# Fitting a nanobody to a bacilliredoxin, side chain by side chain

The site on this bacterial BrxA/BrxB family bacilliredoxin posed a mixed chemical problem. A helix carrying aromatic and methionine side chains lay beside loops with exposed backbone groups, and charged residues bordered both. A nanobody had to cover the greasy surface while finding partners for the polar groups it buried.

Target sequence: MSMSFNQYMRDSIQPMRDDLTSIGFQELMTPEEVEATLPTAKGTALVVVNSVCGCAAGQCRPGVAQALQNEIAPDHLFTVFAGQEKEATAKAREYFAPYPPSSPSIALMKDGELVHFIERHSVENRSAAEIAAELKEVFDRFCK

Starting nanobody: EVQLVESGGGLVQAGGSLRLSCVASGITIGDMLFAWYRQPPGNERDWVATIDYLGTAYADSVKGRFTVSRDNAKNTLYLQMNSLEPEDTATYYCWDYEGDIWGQGTLVTVSS

This is the structural model for those sequences.
């Protein structure tokens, strides 16, 4: 891979990471970090599989940001970046059975177990506000 | 099952034009990041162009001569190649960035 392609991607990617880290998400960069974090996190954890695609930018990340305005919210916020941290993403997806890989996607876990999952298909077919509404209902149900 | 199939390669004289196609199945191209690469005979694959939801980017060697585009109704990525030079001779591949899926390639030969 040429140096210029890699540099282009790094510079384009950083704002997409910032969209989540600025609202409290912790990036999991390696499969070891994922394995140490997702199965052992106490309480509720929202896990976003971030993506370079337009539906992540226009719908997933804004919808998540809006949902986190809810009075009841997850205890932990984690993210992996599909296509960037490929091994970390693959490891995180092991906890999202039976759902096949897709990005962007949004998982809610409770005490290490998946309790809700939104696949890319559901993201791209809805507005940010619709995604936020679903997440707020899910937070109210599982994060008390 | 994700597949990418390139076509449109062939023999063309220097100064000529070709349009390559990459048809995707098992995945929707949509606003996803896709790229064209080329492998000159006996050499490594080189980046040519990228398209994503924000726009396009090109290697310096093809800028101004090549244009990447997509037609979502046909789930197809295109590479329009104008003002072709013998140095453009290569096998051209399309690439799904997030899925890390490559096509089989299509050969472009530019004669002087």

All structures and outcomes here were computed, and none was measured in a laboratory. Residues are numbered sequentially along each chain, without an antibody numbering scheme. Each round made replacements in the nanobody and was compared with the best design so far, the baseline.

## Round 1: T28→N/D31→E

When T28→N/D31→E was introduced, the prediction was tighter binding. In CDR1, D31 had formed a salt bridge with target R120, packed on target C53 and hydrogen-bonded to the backbone at G54 and C55. The longer E31 gave up the first two contacts, kept the C55 bond, and settled against G54 with a backbone-to-backbone hydrogen bond. N28 grazed target R120 and E124, where threonine had made no lasting contact.

A closer fit to the target's backbone may have outweighed the lost salt bridge. Both replacements entered the baseline.

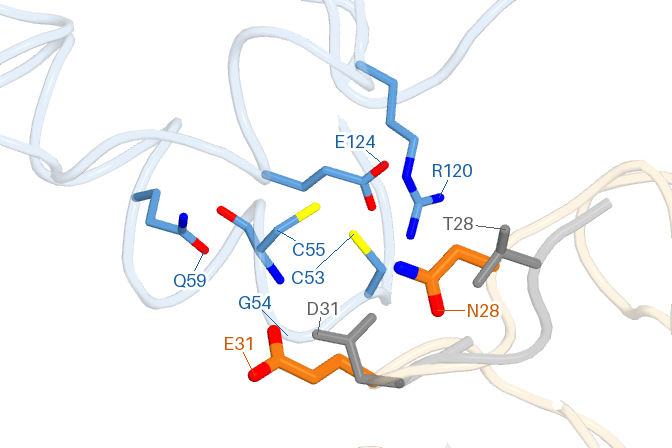
T28→N/D31→E near target C53, G54, C55, R120 and E124, with old side chains in gray, new ones in orange and target residues in blue. Throughout, dashed lines are the polar contacts of just the one model drawn; the text goes by what most predictions agree on, which may be fewer bonds.

## Round 2: E31→T/E98→Q

The E31→T/E98→Q variant was predicted to lose much of its affinity. T31 still reached target G54 but no longer bonded to C55. In CDR3, E98 had hydrogen-bonded to target S51, S103 and the V52 backbone, whereas Q98 kept only S103. A carboxylate can accept hydrogen bonds on both oxygens, so the amide was plausibly a poorer match for these clustered donors. The baseline stood.

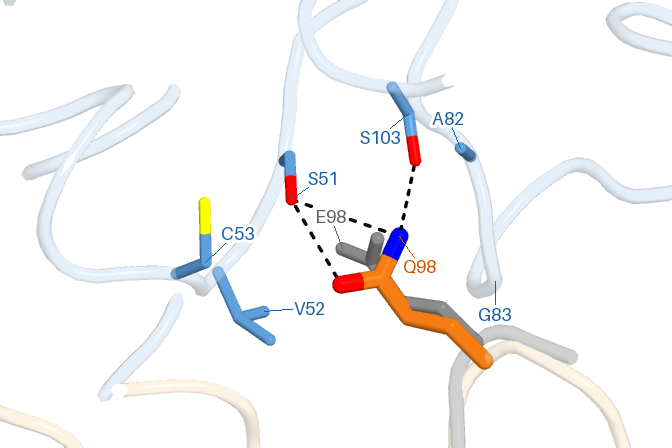
E98→Q beside target S51, V52 and S103.

## Round 3: L33→M/E98→S

It seemed from the modelling that L33→M/E98→S left affinity far lower. In the baseline, L33 of CDR1 packed against target F5, M9 and V52. The variant could not be placed reliably on the target, so its contacts were unknown. Serine was probably too short to replace the bonds of E98, though the flexible methionine could also have contributed.

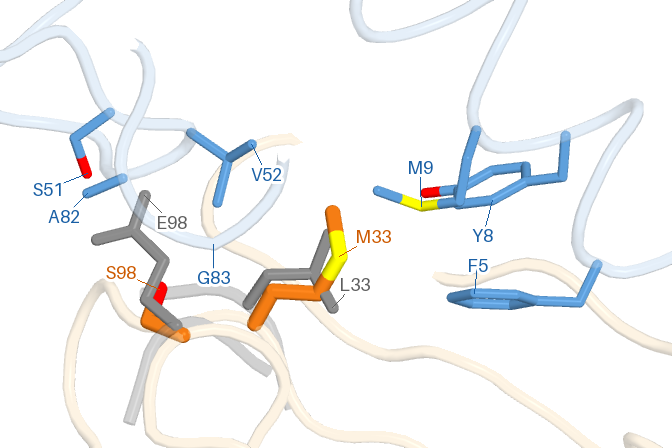
L33→M/E98→S with target F5, M9, S51 and V52.

## Round 4: E98→K/D100→F

With E98→K/D100→F, the computed result was much looser binding. Again no trustworthy binding arrangement emerged. Lysine put a positive hydrogen-bond donor where an acceptor had been, and phenylalanine could not reproduce the salt bridge from D100 to target K86. Either could have unsettled CDR3.

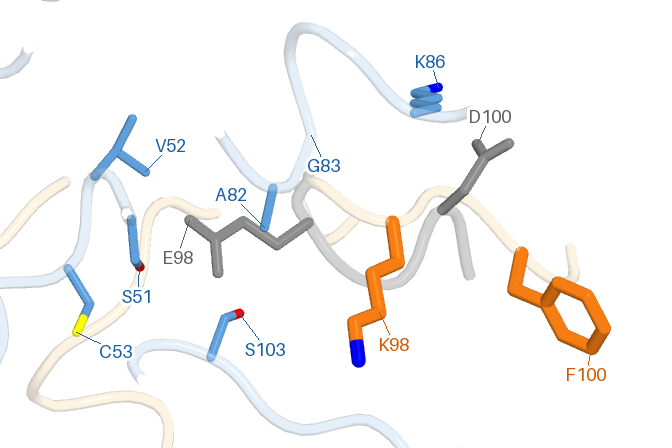
E98→K/D100→F laid onto the earlier design's pose, near target S51, K86 and S103.

## Round 5: A57→L

The A57→L variant gained predicted affinity. Both alanine and leucine at this CDR2 position packed against target Y8, but the larger side chain probably covered more of the ring. Elsewhere, the nanobody's E98 gained contact with target A82 while its Y97 let go of G83. This lone replacement could take the credit, and it was carried forward.

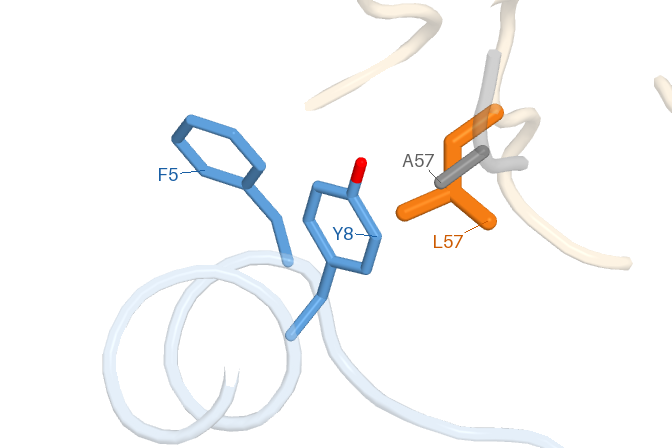
A57→L beside target F5 and Y8.

## Round 6: G30→A/L54→R

G30→A/L54→R appeared to leave modelled affinity higher. Neither original residue had touched the target consistently. In CDR2, R54 now packed on target Y8 and hydrogen-bonded to Y8 and S12, while the backbone of A30 in CDR1 bonded to target R120. Arginine's long stem and polar tip seemed suited to a patch offering both a ring and hydroxyl groups. The pair joined the baseline.

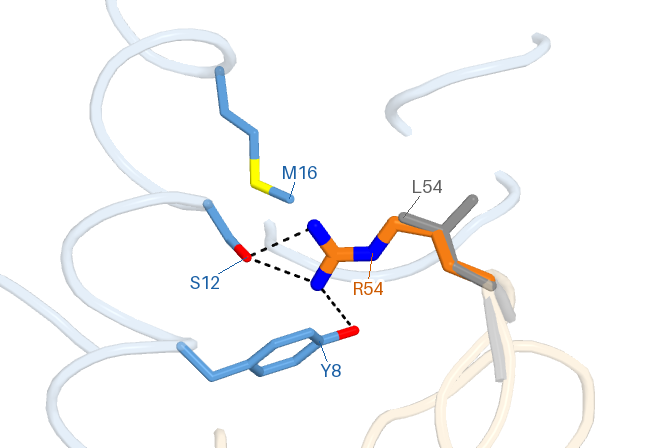
L54→R with target Y8, S12 and M16.

## Round 7: Y53→L/Y97→H

Introducing Y53→L/Y97→H led to a prediction of far looser binding. Y53 in CDR2 had spanned target C53, G54 and A57, but leucine touched only G54. Y97 in CDR3 had packed on target F5, M9 and V52 and hydrogen-bonded to Q84. Histidine kept most of this and added G83, yet lost F5. The smaller side chains may have left hydrophobic surface poorly covered.

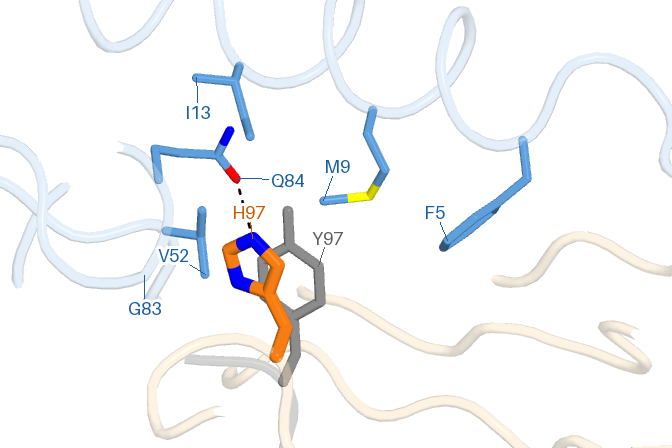
Y97→H among target F5, M9, V52, G83 and Q84.

## Round 8: E31→S/D52→Y

The E31→S/D52→Y variant was expected to lose affinity heavily. S31 preserved the contacts with target G54 but, like threonine earlier, missed C55. D52 in CDR2 had packed on and hydrogen-bonded to target Y8, whereas tyrosine reached S12 and M16 instead. The nanobody's R54 also lost its bond to Y8. The new contacts apparently did not repay those lost.

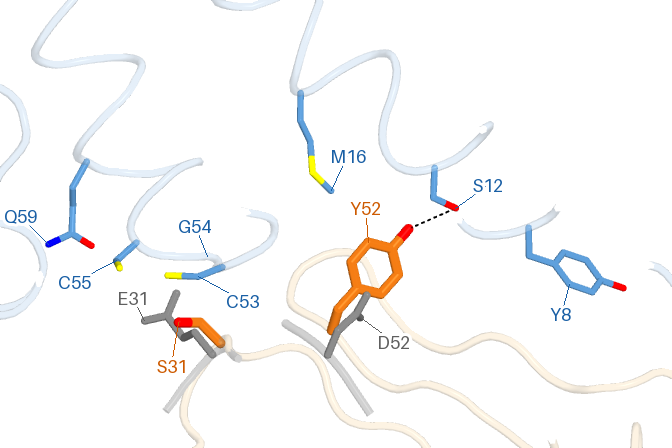
E31→S/D52→Y near target Y8, S12, M16, G54 and C55.

## Round 9: N28→T/A30→G

By the computation, N28→T/A30→G left affinity about where it was. Restoring these starting residues removed a hydrogen bond that N28 had by now formed with target E124. The backbone bond to target R120 passed from position 30 to T28.

This tolerance suggested that E31 and R54 had mattered more than their companions in rounds 1 and 6, although neither was tested alone. The baseline kept N28 and A30.

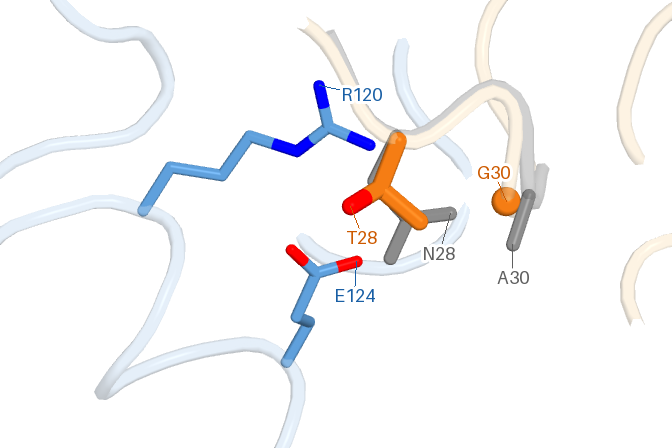
N28→T/A30→G beside target R120 and E124.

## Round 10: L57→I/Y97→R

Once L57→I/Y97→R was introduced, predicted binding became much looser. I57 still packed on target Y8. R97 retained target F5, M9 and Q84 but lost V52, and it brought a charge into largely nonpolar surroundings. That made arginine the likelier culprit, though isoleucine's different branching could not be ruled out.

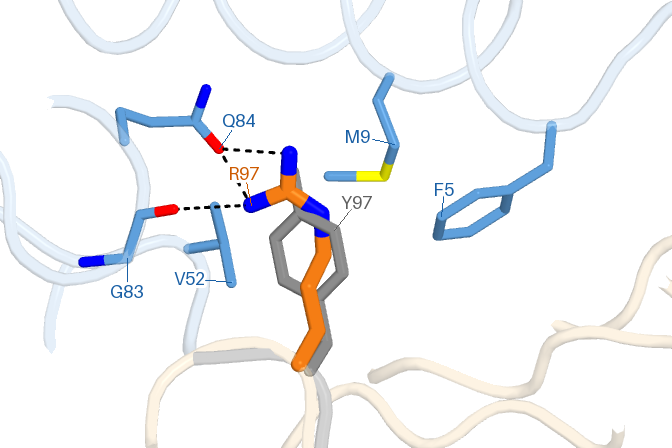
Y97→R among target F5, M9, V52 and Q84.

## Round 11: L57→D/Y97→H

The L57→D/Y97→H variant suffered a large loss of predicted affinity. D57 stayed against target Y8, offering the ring a carboxylate in place of hydrocarbon. H97 bonded to target Q84 and the G83 backbone, but it again lost F5, as did the nanobody's L33. An added hydrogen bond seemed unable to offset poorer hydrophobic packing.

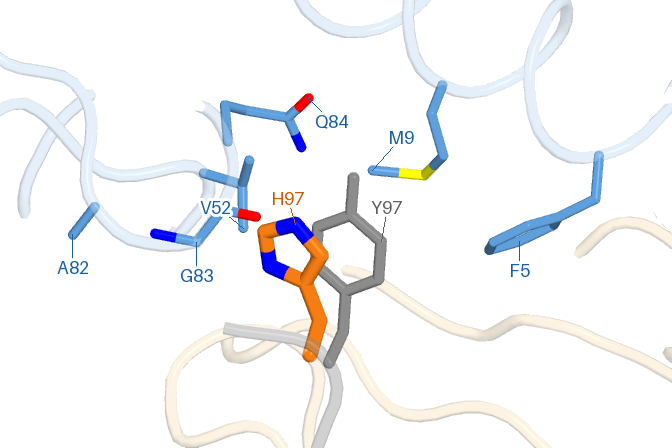
Y97→H with target F5, M9, G83 and Q84.

## Round 12: W95→I

W95→I seemed to leave computed affinity far lower. The CDR3 tryptophan had packed on target F5, while isoleucine made no persistent contact, and the nanobody's L33 lost F5 too. As a single replacement, this showed the importance of W95 directly. Hydrophobicity alone was insufficient, probably because reaching F5 required the broad indole ring.

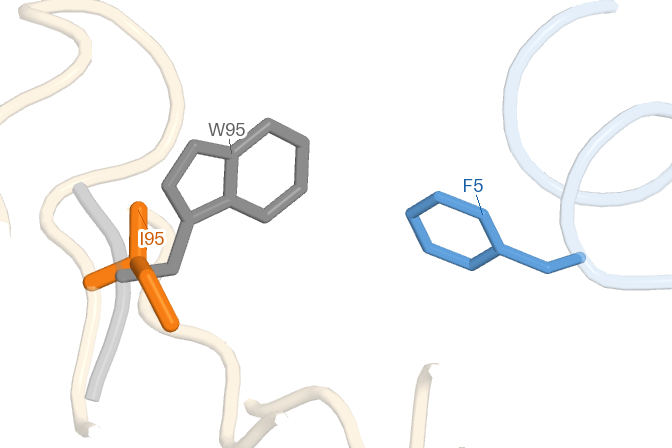
W95→I beside target F5.

## Round 13: Y53→N/E98→D

With Y53→N/E98→D, the model pointed to looser binding. N53 touched only target G54. D98 still hydrogen-bonded to target S51 and S103, but lost the V52 backbone bond and the packing on S51 and A82. The decline was milder than in other rounds that changed position 98, consistent with the charge helping while glutamate's length fitted better. The accompanying replacements differed, however, so this remained an inference.

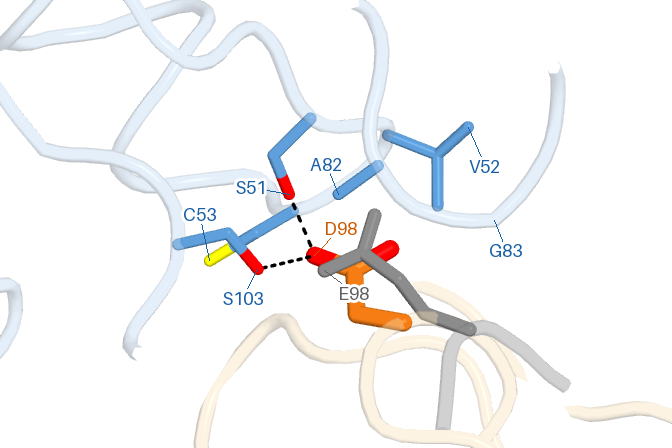
E98→D near target S51, V52, A82 and S103.

## Round 14: L33→W/Y53→Q

The L33→W/Y53→Q variant was modelled as losing a great deal of affinity. L33 had packed on target F5 and M9. Tryptophan left F5 and spread across M9, S12, I13, M16 and V52. Q53 traded the tyrosine's packing for a hydrogen bond to the target's V52 backbone. Touching more residues did not ensure a better fit, perhaps because the contacts with F5 and the C53 region were worth more.

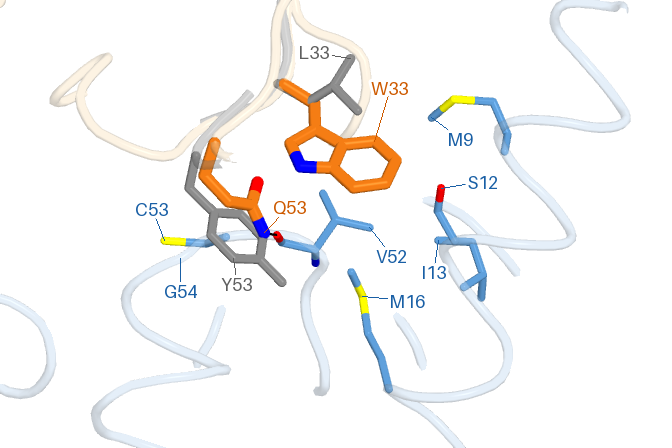
L33→W/Y53→Q with target M9, I13, M16, V52 and C53.

## Round 15: E31→Y/D100→P

The modelling indicated that E31→Y/D100→P left affinity much lower. Y31 packed along target C53, G54 and C55 and kept the backbone pairing with G54, but lacked the hydrogen bond to C55. P100 lost the salt bridge to target K86 and may also have constrained CDR3. The two effects could not be separated.

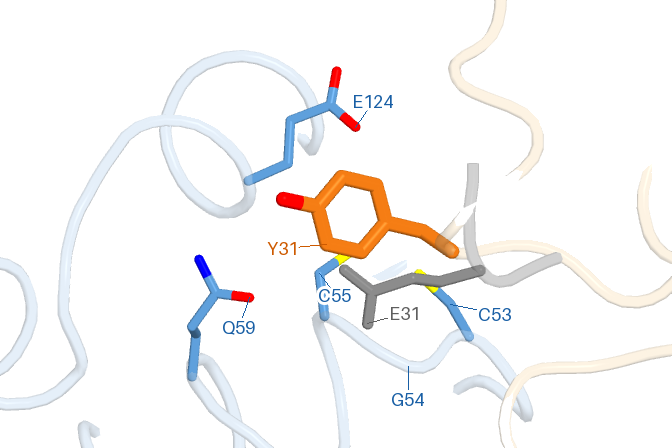
E31→Y beside target C53, G54 and C55.

## What this target wants from a binder

The best design was the round 6 baseline, carrying T28→N/G30→A/D31→E/L54→R/A57→L. It had a confidently modelled interface and was predicted to bind far more tightly than the starting nanobody.

Final nanobody: EVQLVESGGGLVQAGGSLRLSCVASGINIAEMLFAWYRQPPGNERDWVATIDYRGTLYADSVKGRFTVSRDNAKNTLYLQMNSLEPEDTATYYCWDYEGDIWGQGTLVTVSS

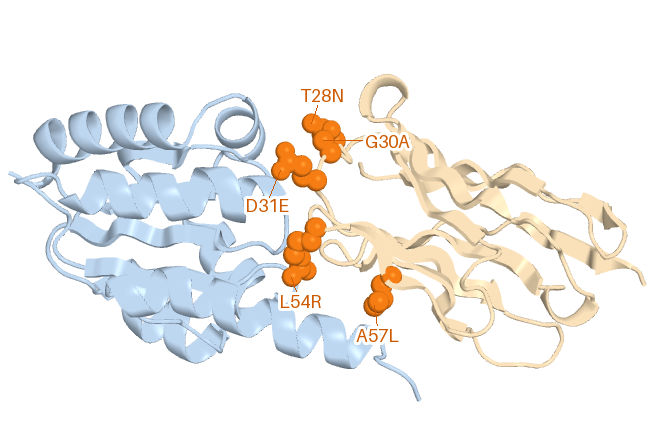
The final complex, with the target in pale blue, the nanobody in pale orange and side chains that differ from the start as orange spheres.

The predictions favored hydrophobic cover for target F5 and M9, supplied by the nanobody's L33, W95 and Y97, with framework W47 also against F5. Around target Y8, they favored leucine at 57 alongside the hydrogen-bonding D52 and R54. Over target C53, G54 and A57, they preferred the tyrosine ring at 53.

They also favored well-placed acids: E31 at the target's C55 backbone, E98 among target S51, V52 and S103, and D100 opposite target K86. Positions 28 and 30 were tolerant of the residues tried.

The predictions argued against shrinking the interface aromatics, putting charge at 57 or 97, adding bulky rings at 31, 33 or 52, and removing or shortening those acids. Most of these warnings came from paired replacements, so the firmest evidence was for leucine at 57 and tryptophan at 95.